The target is a DUF222 domain-containing protein from Mycobacteriales, and the sequence used here may be one domain of it.

Target sequence: MFAEADRLDGEARLLEEFAEDRYASSARLYTGGSSAFIRSLSVADDQLKEARALRTEACEYRRVAAFMAEQEQQASPGPARGDE

Starting binder sequence: SKKLKKMLKEVKAAPPEEKKKIMQDWLEEAGAGAGGPGDTIEQIEERIAELEEDLELIKEAKGDLSEEIFKELKDKTQAIIRYFEWMVKKKAQ

In silico complex, binder last:
Amino acid sequence: MFAEADRLDGEARLLEEFAEDRYASSARLYTGGSSAFIRSLSVADDQLKEARALRTEACEYRRVAAFMAEQEQQASPGPARGDE
Amino acid sequence: SKKLKKMLKEVKAAPPEEKKKIMQDWLEEAGAGAGGPGDTIEQIEERIAELEEDLELIKEAKGDLSEEIFKELKDKTQAIIRYFEWMVKKKAQ
């Protein structure tokens, strides 16, 4: 689960880097306000939306993994409570 | 803004084939402001605030617009806002 979260965060970072490169190149390549400029910004925005979704999923994987690791430590050092 | 409200009235009154051009003309003006290298952070933030108000007006106007026009207008206005936010971040570095 930690490895899966790291993979998802890596994918998100790549998308974020692509979107930033697109913002920078769009400012150089297109007249501000042009249809091509705005379409280019829409592509970057879609990439940032996907990156945000991946980071949210990674955060959930980390939360679950941390809970599971905590359960393993609790099982080792003391008497088990009667939860099976 | 007054420009957005005027555009929405024009889109509502126009035949279907003209609606996209009217919207795209407004989007071009929206994306042209405060986007230059000489703009200050304050100027860009003022433009962001104005576009965020426009985005709320677009959402309120949903019932007056086709799904296609509404989606394109909302998504592209959001994309412009996020680009200007990126510019603020870069200038603050």
């Amino acid at each position: 689960m930690f490895a899966e979260a790291d993979r998802l965060d890596g994918e998100a970072r790549l998308l974020e880097e692509f979107a930033e490169d697109r913002y920078a190149s769009s400012a150089r390549l297109y007249t501000g306000g042009s249809s091509a400029f705005i379409r280019s910004l829409s592509v970057a925005d879609d990439q940032l939306k996907e990156a945000r979704a991946l980071r949210t999923e990674a955060c959930e994987y980390r939360r679950v993994a941390a809970f599971m690791a905590e359960q393993e430590q609790q099982a080792s050092p003391g008497p088990a409570r009667g939860d099976e | 803004s007054k420009k957005l409200k005027k555009m929405l009235k024009e889109v509502k009154a126009a035949p279907p084939e003209e609606k996209k051009k009217i919207m795209q003309d407004w989007l071009e003006e929206a994306g042209a402001g405060a986007g230059g290298p000489g703009d200050t952070i304050e100027q860009i933030e003022e433009r962001i605030a104005e576009l965020e108000e426009d985005l709320e007006l677009i959402k309120e106007a949903k019932g007056d617009l086709s799904e296609e026009i509404f989606k394109e207008l909302k998504d592209k206005t959001q994309a412009i806002i996020r680009y200007f936010e990126w510019m603020v971040k870069k200038k603050a570095q």

Nobody has measured binding here: the structures and the effects of every substitution alike are computed by a structure prediction model.

Problem: We need a binder at least as good as the template, meaning the best design so far, which for now is the starting sequence. Lys19 lies in the binder's second helix. Does the Lys19Ala variant clear that bar?

Solution: Yes, it is predicted to match the template, without passing it, so the template stays as it is. Lys19 has no steady contact with the target, and neither does Ala19. Trimming a long charged side chain to a methyl group probably matters little where nothing on the target is touched.

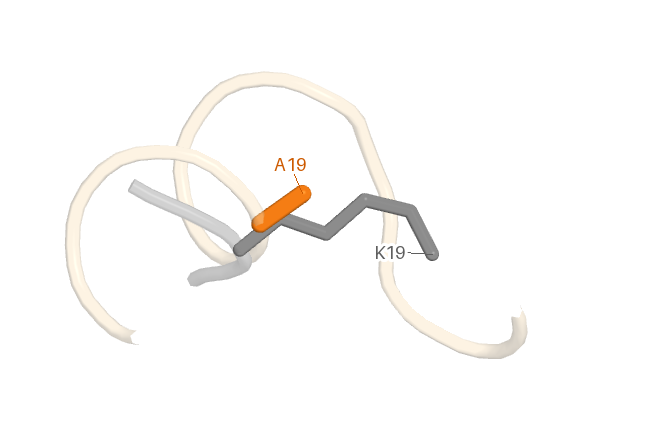
Lys19Ala on the binder, old side chain in gray and new one in orange; no target residue, which would be blue, is close enough to be drawn. These views use one predicted model apiece and draw its polar contacts as dashes; a bond that most other predictions lack is treated as absent in the text.

Problem: Take two positions at once, Glu28 in the second helix and Arg82 in the fourth. Which direction does binding move with Glu28Asn/Arg82Phe?

Solution: Downward, by prediction, and the template is kept. In the template, Glu28 rests against the target's Gly33 and hydrogen-bonds to its Ser35, while Arg82 forms a salt bridge with the target's Asp45, though it also sits near the like-charged Arg52. The model places neither Asn28 nor Phe82 with confidence, so their new contacts are unknown. Phe82 cannot replace the lost charge pairing, which may be part of the cost, but the two substitutions came together and their shares can't be separated.

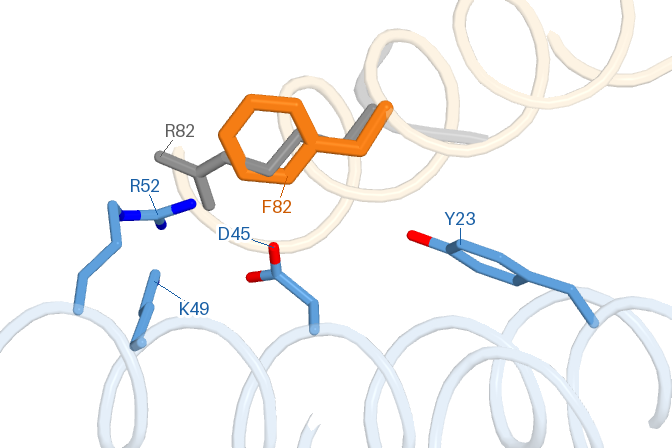
Arg82Phe on the binder, with the target's Tyr23, Asp45, Lys49 and Arg52.

Problem: Arg47 sits in the binder's third helix. Would Arg47Gln hurt how this binder sticks to the target?

Solution: No, likely no real effect; the prediction is level with the template, which carries on unchanged. Arg47 makes no steady contact with the target, and Gln47 makes none either. The positive charge is lost, but it was probably doing no work at this interface.

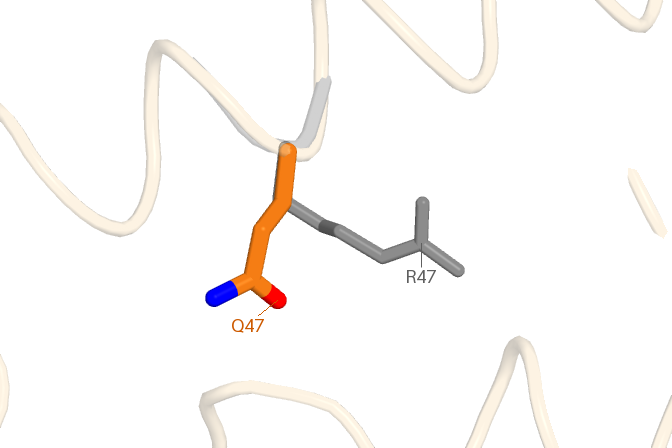
Arg47Gln on the binder, with no target residue close enough to be drawn.

Problem: Return to Glu28, and pair it this time with Tyr83 in the fourth helix. Should we prioritize Glu28Gln/Tyr83His when choosing which binders to make?

Solution: No, deprioritize it; predicted binding falls by a large margin, and the template remains. Tyr83 lies against the target's Tyr23, Phe37 and Leu41, and Glu28 touches Gly33 and hydrogen-bonds to Ser35. Neither replacement gets a pose we can trust. Histidine is smaller and more polar than tyrosine, so it probably fills a greasy, aromatic patch less well. How much of the fall belongs to Glu28Gln, this design can't say.

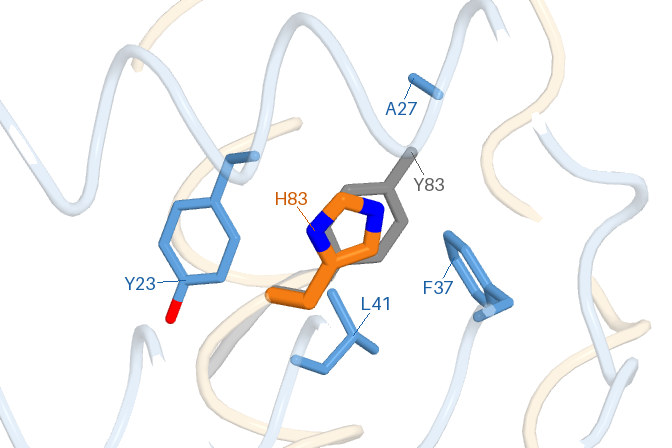
Tyr83His on the binder, with the target's Tyr23, Ala27, Phe37 and Leu41.

Problem: Gln78 is also in the fourth helix. Does the Gln78His variant at least equal the template?

Solution: Yes, and it is predicted to surpass it, so His78 joins the template. Gln78 makes only slight contact with the target's Lys49. His78 instead hydrogen-bonds to the target's Asp45. The likely gain is a polar side chain that now has an acidic partner.

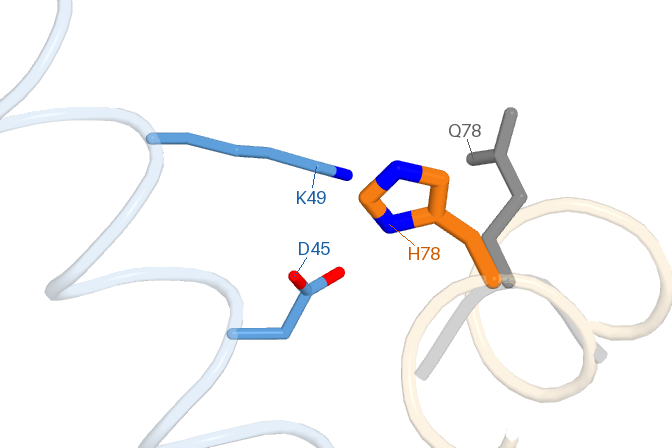
Gln78His on the binder, with the target's Asp45 and Lys49.

Problem: Ala32, near the end of the second helix, has the target's glycines for neighbors. Which way does binding go with Ala32Thr?

Solution: Nowhere; it is predicted to stay flat, and Ala32 is retained. Ala32 only grazes the target's Gly32 and Gly33, whereas Thr32 hydrogen-bonds to the backbone of Gly32. Elsewhere, Arg82 loses its salt bridge with Asp45. The gain and the loss may offset each other, though the contacts alone don't prove it.

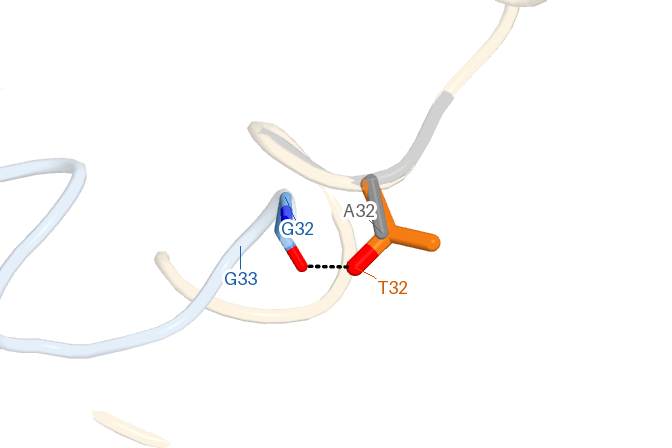
Ala32Thr on the binder, with the target's Gly32 and Gly33.

Problem: The template now carries His78. Would His78Tyr hurt how this binder sticks to the target?

Solution: Yes, it's predicted to hurt, and His78 stays. The histidine's hydrogen bond to the target's Asp45 disappears, and Tyr78 lies against that same residue instead. So the partner is kept but the kind of contact changes. Resting a bulky aromatic ring on a charged acid is probably a poorer bargain than hydrogen-bonding to it.

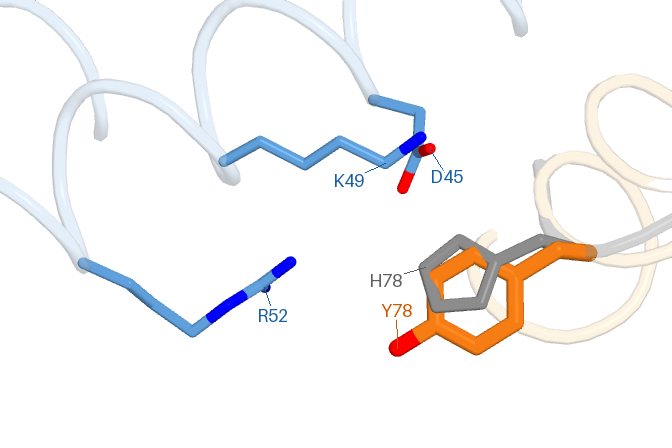
His78Tyr on the binder, with the target's Asp45, Lys49 and Arg52.

Problem: Now change Tyr83 with nothing else altered. Should Tyr83Gln move up the list of binders to make?

Solution: No, deprioritize it; binding is predicted to fall steeply, and the template holds. Tyr83 covers the target's Tyr23, Phe37 and Leu41, and the model has no dependable placement for Gln83. Glutamine is polar and has no ring, so it is probably a weak substitute against two aromatics and a leucine. Because this substitution stands alone, the loss can be assigned to position 83.

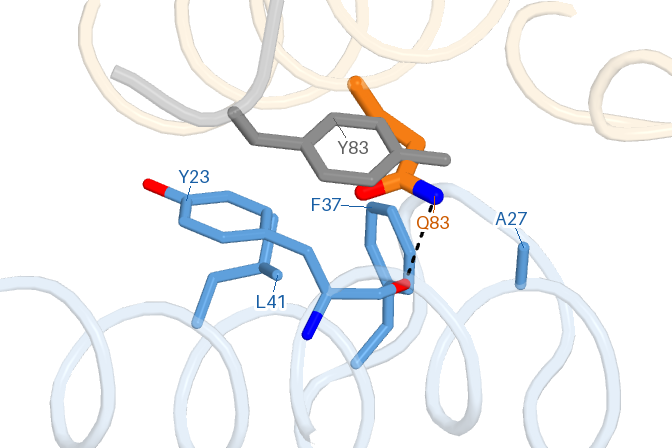
Tyr83Gln on the binder, with the target's Tyr23, Ala27, Phe37 and Leu41.

Problem: Gln24 is in the second helix and Lys90 is near the end of the fourth. Does Gln24Met/Lys90Met do at least as well as the template?

Solution: Yes, and it is predicted to do better, so both methionines are carried forward. Gln24 has no steady contact, while Met24 lies against the target's Ser35. Lys90 only skims the target's Glu20, and Met90 has no steady contact. Nearby, Glu28 gains contact with Ser34 and Ser35 and a hydrogen bond to the backbone of Ser35, while Arg82 loses its salt bridge with Asp45. The new contacts gather around position 24, which suggests that Met24 helps, but the pair was not separated.

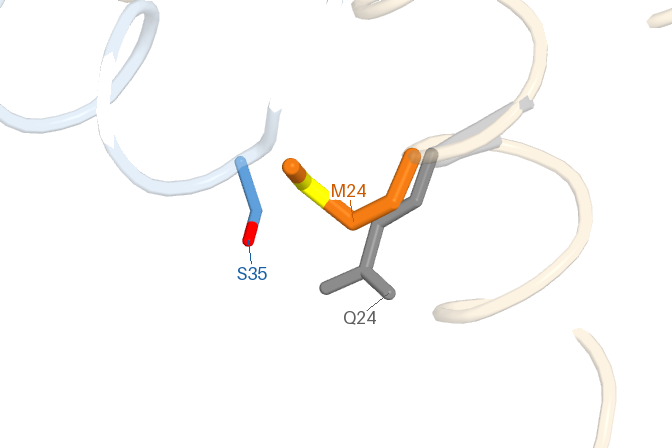
Gln24Met on the binder, with the target's Ser35.

Problem: Ile80, in the fourth helix, faces the target's Ile38. Which direction does binding move with Ile80Val?

Solution: Neither up nor down, by prediction, and Ile80 is kept. Ile80 packs against Ile38; Val80 makes only light contact with Ile38 and Leu41. Valine is one carbon smaller but just as greasy, which may be why the thinner contact costs nothing noticeable.

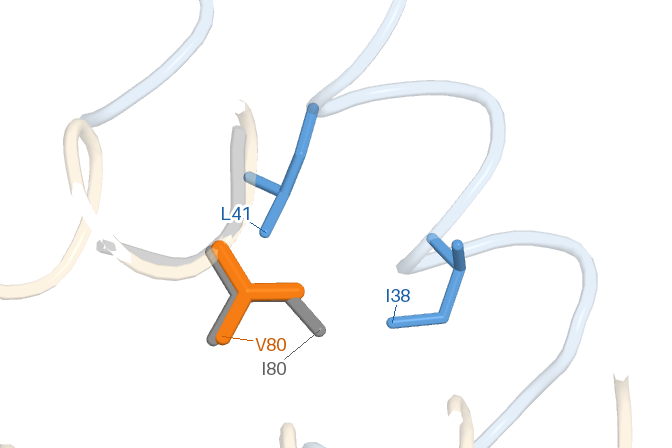
Ile80Val on the binder, with the target's Ile38 and Leu41.

Problem: Consider two positions already altered in the template. Would Met24Asn/His78Gln weaken this binder's hold on the target?

Solution: Yes, it's predicted to hurt badly, so the template stands. Met24 gives up its contact with the target's Ser35, and Asn24 finds no steady one. His78 gives up its hydrogen bond to Asp45, and Gln78 only brushes Lys49. Glu28 also loses its contacts with Ser34 and Ser35, including the backbone hydrogen bond. Arg82 recovers its salt bridge with Asp45, evidently not enough to compensate. Both positions lose contacts, so the blame probably can't be pinned on one.

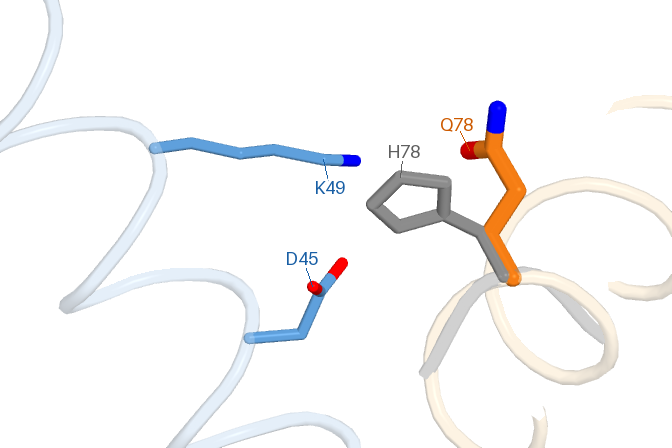
His78Gln on the binder, with the target's Asp45 and Lys49.

Problem: Gly31, in the second helix, has no side chain to offer. Should we prioritize Gly31Leu when choosing which binders to make?

Solution: Yes, prioritize it; binding is predicted to rise, and Leu31 enters the template. Gly31 sits lightly against the target's Gly32, Gly33, Phe37 and Ile38. Leu31 packs firmly on Gly33, Phe37 and Leu41, and the neighboring Ala32 settles onto Gly32. Glu28 loses its packing on Ser35, and Ile80 its packing on Ile38. Greasy bulk against a greasy patch is the likely source of the gain.

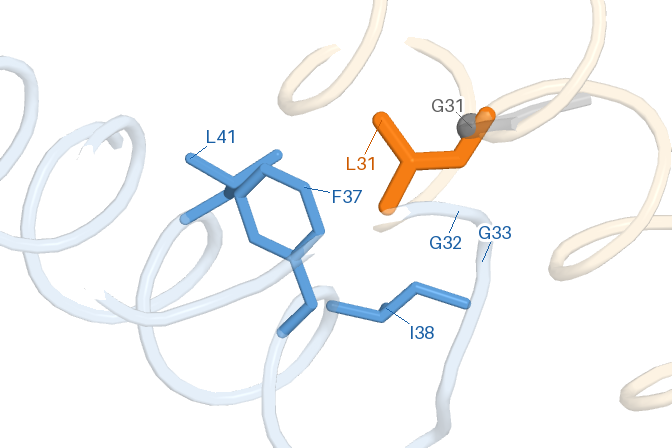
Gly31Leu on the binder, with the target's Gly32, Gly33, Phe37, Ile38 and Leu41.

Problem: Try position 32 again, this time with a charge. Does Ala32Asp keep up with the template?

Solution: Yes, it is predicted to match it, but not to beat it, so Ala32 remains. Ala32 packs on the target's Gly32; Asp32 hydrogen-bonds to the backbone of Gly33, and Glu28 picks up contact with Ile38. One modest contact seems to have been traded for another, as with threonine here earlier.

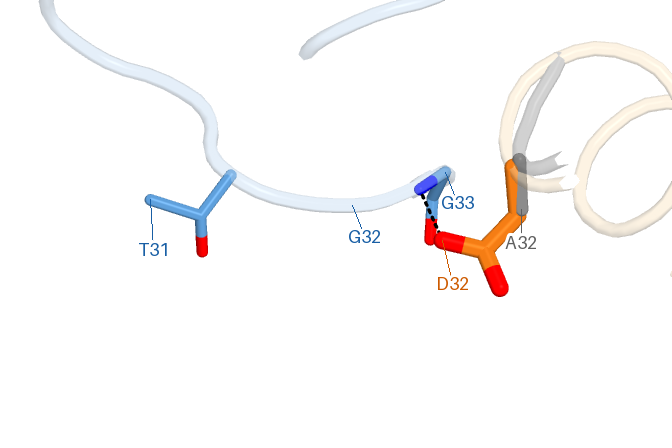
Ala32Asp on the binder, with the target's Thr31, Gly32 and Gly33.

Problem: Asp75, in the fourth helix, forms a salt bridge with the target's Lys49. Which direction does binding move with Asp75Asn?

Solution: It stays flat, according to the prediction, and Asp75 is kept. Asn75 is close in size but carries no charge, so the salt bridge goes, leaving faint contact with Asp45 and Lys49. That charge pairing apparently contributes little to the predicted binding.

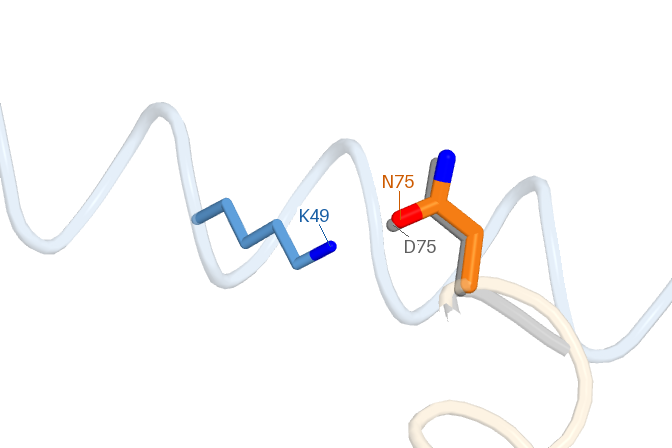
Asp75Asn on the binder, with the target's Lys49.

Problem: Now alter Leu31 and His78 together. Would Leu31Asp/His78Asn hurt how this binder sticks to the target?

Solution: Yes, a large loss is predicted, and the template is unchanged. Leu31 gives up its packing on Gly33 and Leu41. Asp31 hydrogen-bonds to the backbone of Gly33 and still touches Phe37 and Ile38. His78 loses its hydrogen bond to Asp45, and Asn78 has no steady contact. Ala32 also comes off Gly32, while Glu28 gains Ile38. A charged side chain probably suits the greasy surface poorly, but the pair leaves each share open.

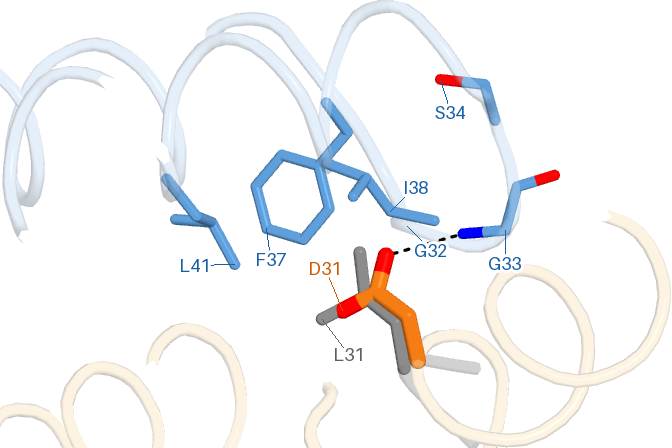
Leu31Asp on the binder, with the target's Gly32, Gly33, Ser34, Phe37, Ile38 and Leu41.

Problem: Two substitutions already seen singly can be combined. Is Ala32Asp/Asp75Asn worth prioritizing?

Solution: No particular reason; predicted binding is unchanged, and so is the template. The contacts repeat those of the single variants: Asp32 hydrogen-bonds to the backbone of Gly33, Glu28 touches Ile38, and Asn75 exchanges the Lys49 salt bridge for faint contact. Two neutral changes stay neutral together, which suggests that neither position is hiding a cost the other covers.

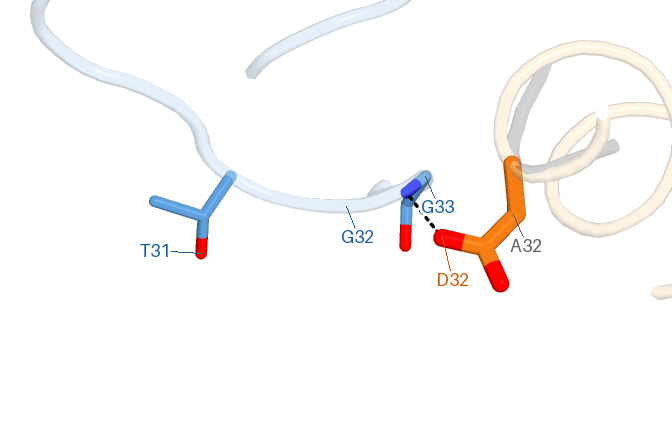
Ala32Asp on the binder, with the target's Thr31, Gly32 and Gly33.

Problem: Met90 came into the template alongside Met24. Does a design with Met90Gln still equal the template?

Solution: Yes, it is predicted to match it, and Met90 stays only because nothing is gained by the change. Neither Met90 nor Gln90 has a steady contact with the target. Next door, Lys89 loses a salt bridge with the target's Glu20, while Glu28 gains contact with Ile38. So a greasy side chain seems unnecessary at position 90.

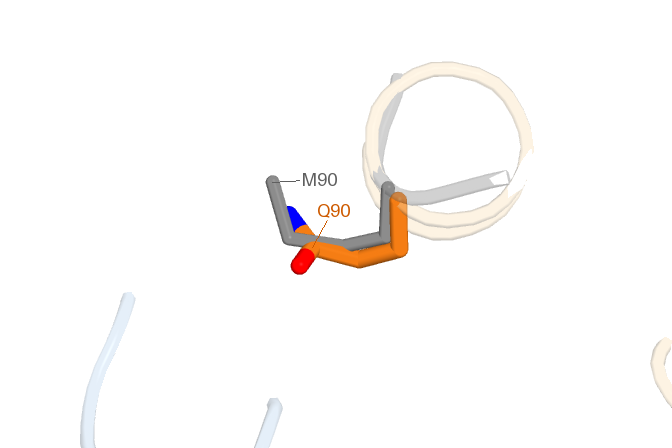
Met90Gln on the binder, with no target residue close enough to be drawn.

Problem: Met87 is in the fourth helix, beside Trp86. Which direction does binding move with Met87Thr?

Solution: Nowhere; the prediction is flat, and the template keeps Met87. Neither side chain has a steady contact with the target, so a smaller, more polar residue probably changes little at the interface.

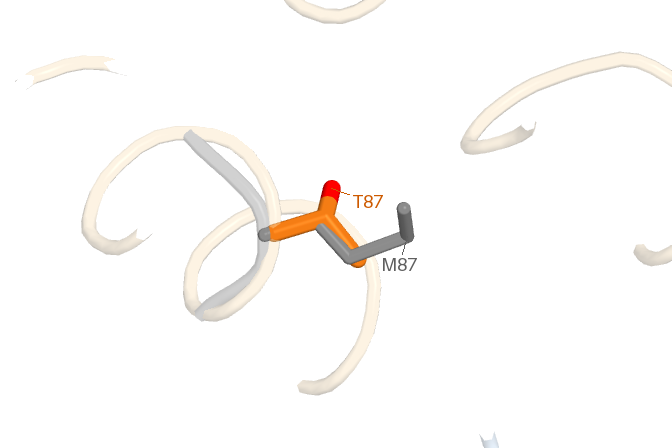
Met87Thr on the binder, with no target residue close enough to be drawn.

The best design is therefore the template carrying Gln24Met, Gly31Leu, Gln78His and Lys90Met, and it is predicted to bind far better than the starting sequence.

Final binder sequence: SKKLKKMLKEVKAAPPEEKKKIMMDWLEEALAGAGGPGDTIEQIEERIAELEEDLELIKEAKGDLSEEIFKELKDKTHAIIRYFEWMVKMKAQ

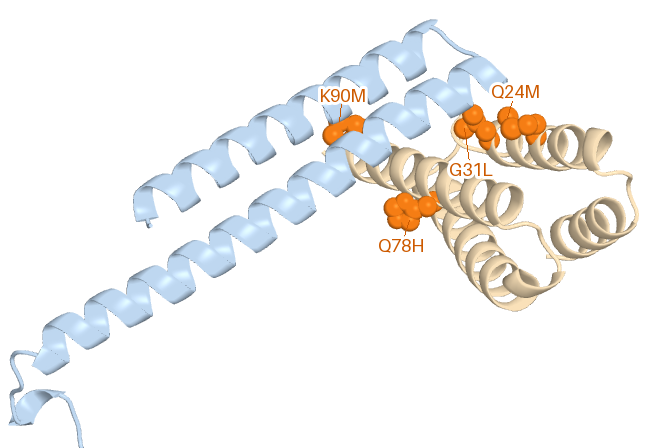
The whole final complex, target in pale blue and binder in pale orange, with the side chains that differ from the start shown as orange spheres.

What does this target want from a binder? The predictions favor a greasy core with well-placed polar contacts around it. At position 83, keep tyrosine against the target's Tyr23, Phe37 and Leu41; glutamine alone brings a large predicted loss. At position 31, choose a greasy side chain such as leucine to cover Gly33, Phe37 and Leu41, and be wary of aspartate, though it was tried only alongside another change. At position 78, histidine, hydrogen-bonded to Asp45, is favored over glutamine and tyrosine, and asparagine appears only in a losing pair.

At position 24, methionine against Ser35 looks helpful, but it was never tested alone. Glu28 is best left in place: both replacements sat in losing pairs, so its own worth is unsettled. Position 80 accepts valine as well as isoleucine, position 32 tolerates alanine, threonine or aspartate, and position 75 can lose its charge. Don't count salt bridges as gains in themselves, since those of Asp75 and Lys89 vanish here without a predicted penalty. Changes at positions 19, 47 and 87, which have no steady contact with the target, are predicted to make little difference, so effort is better spent on the residues that meet it.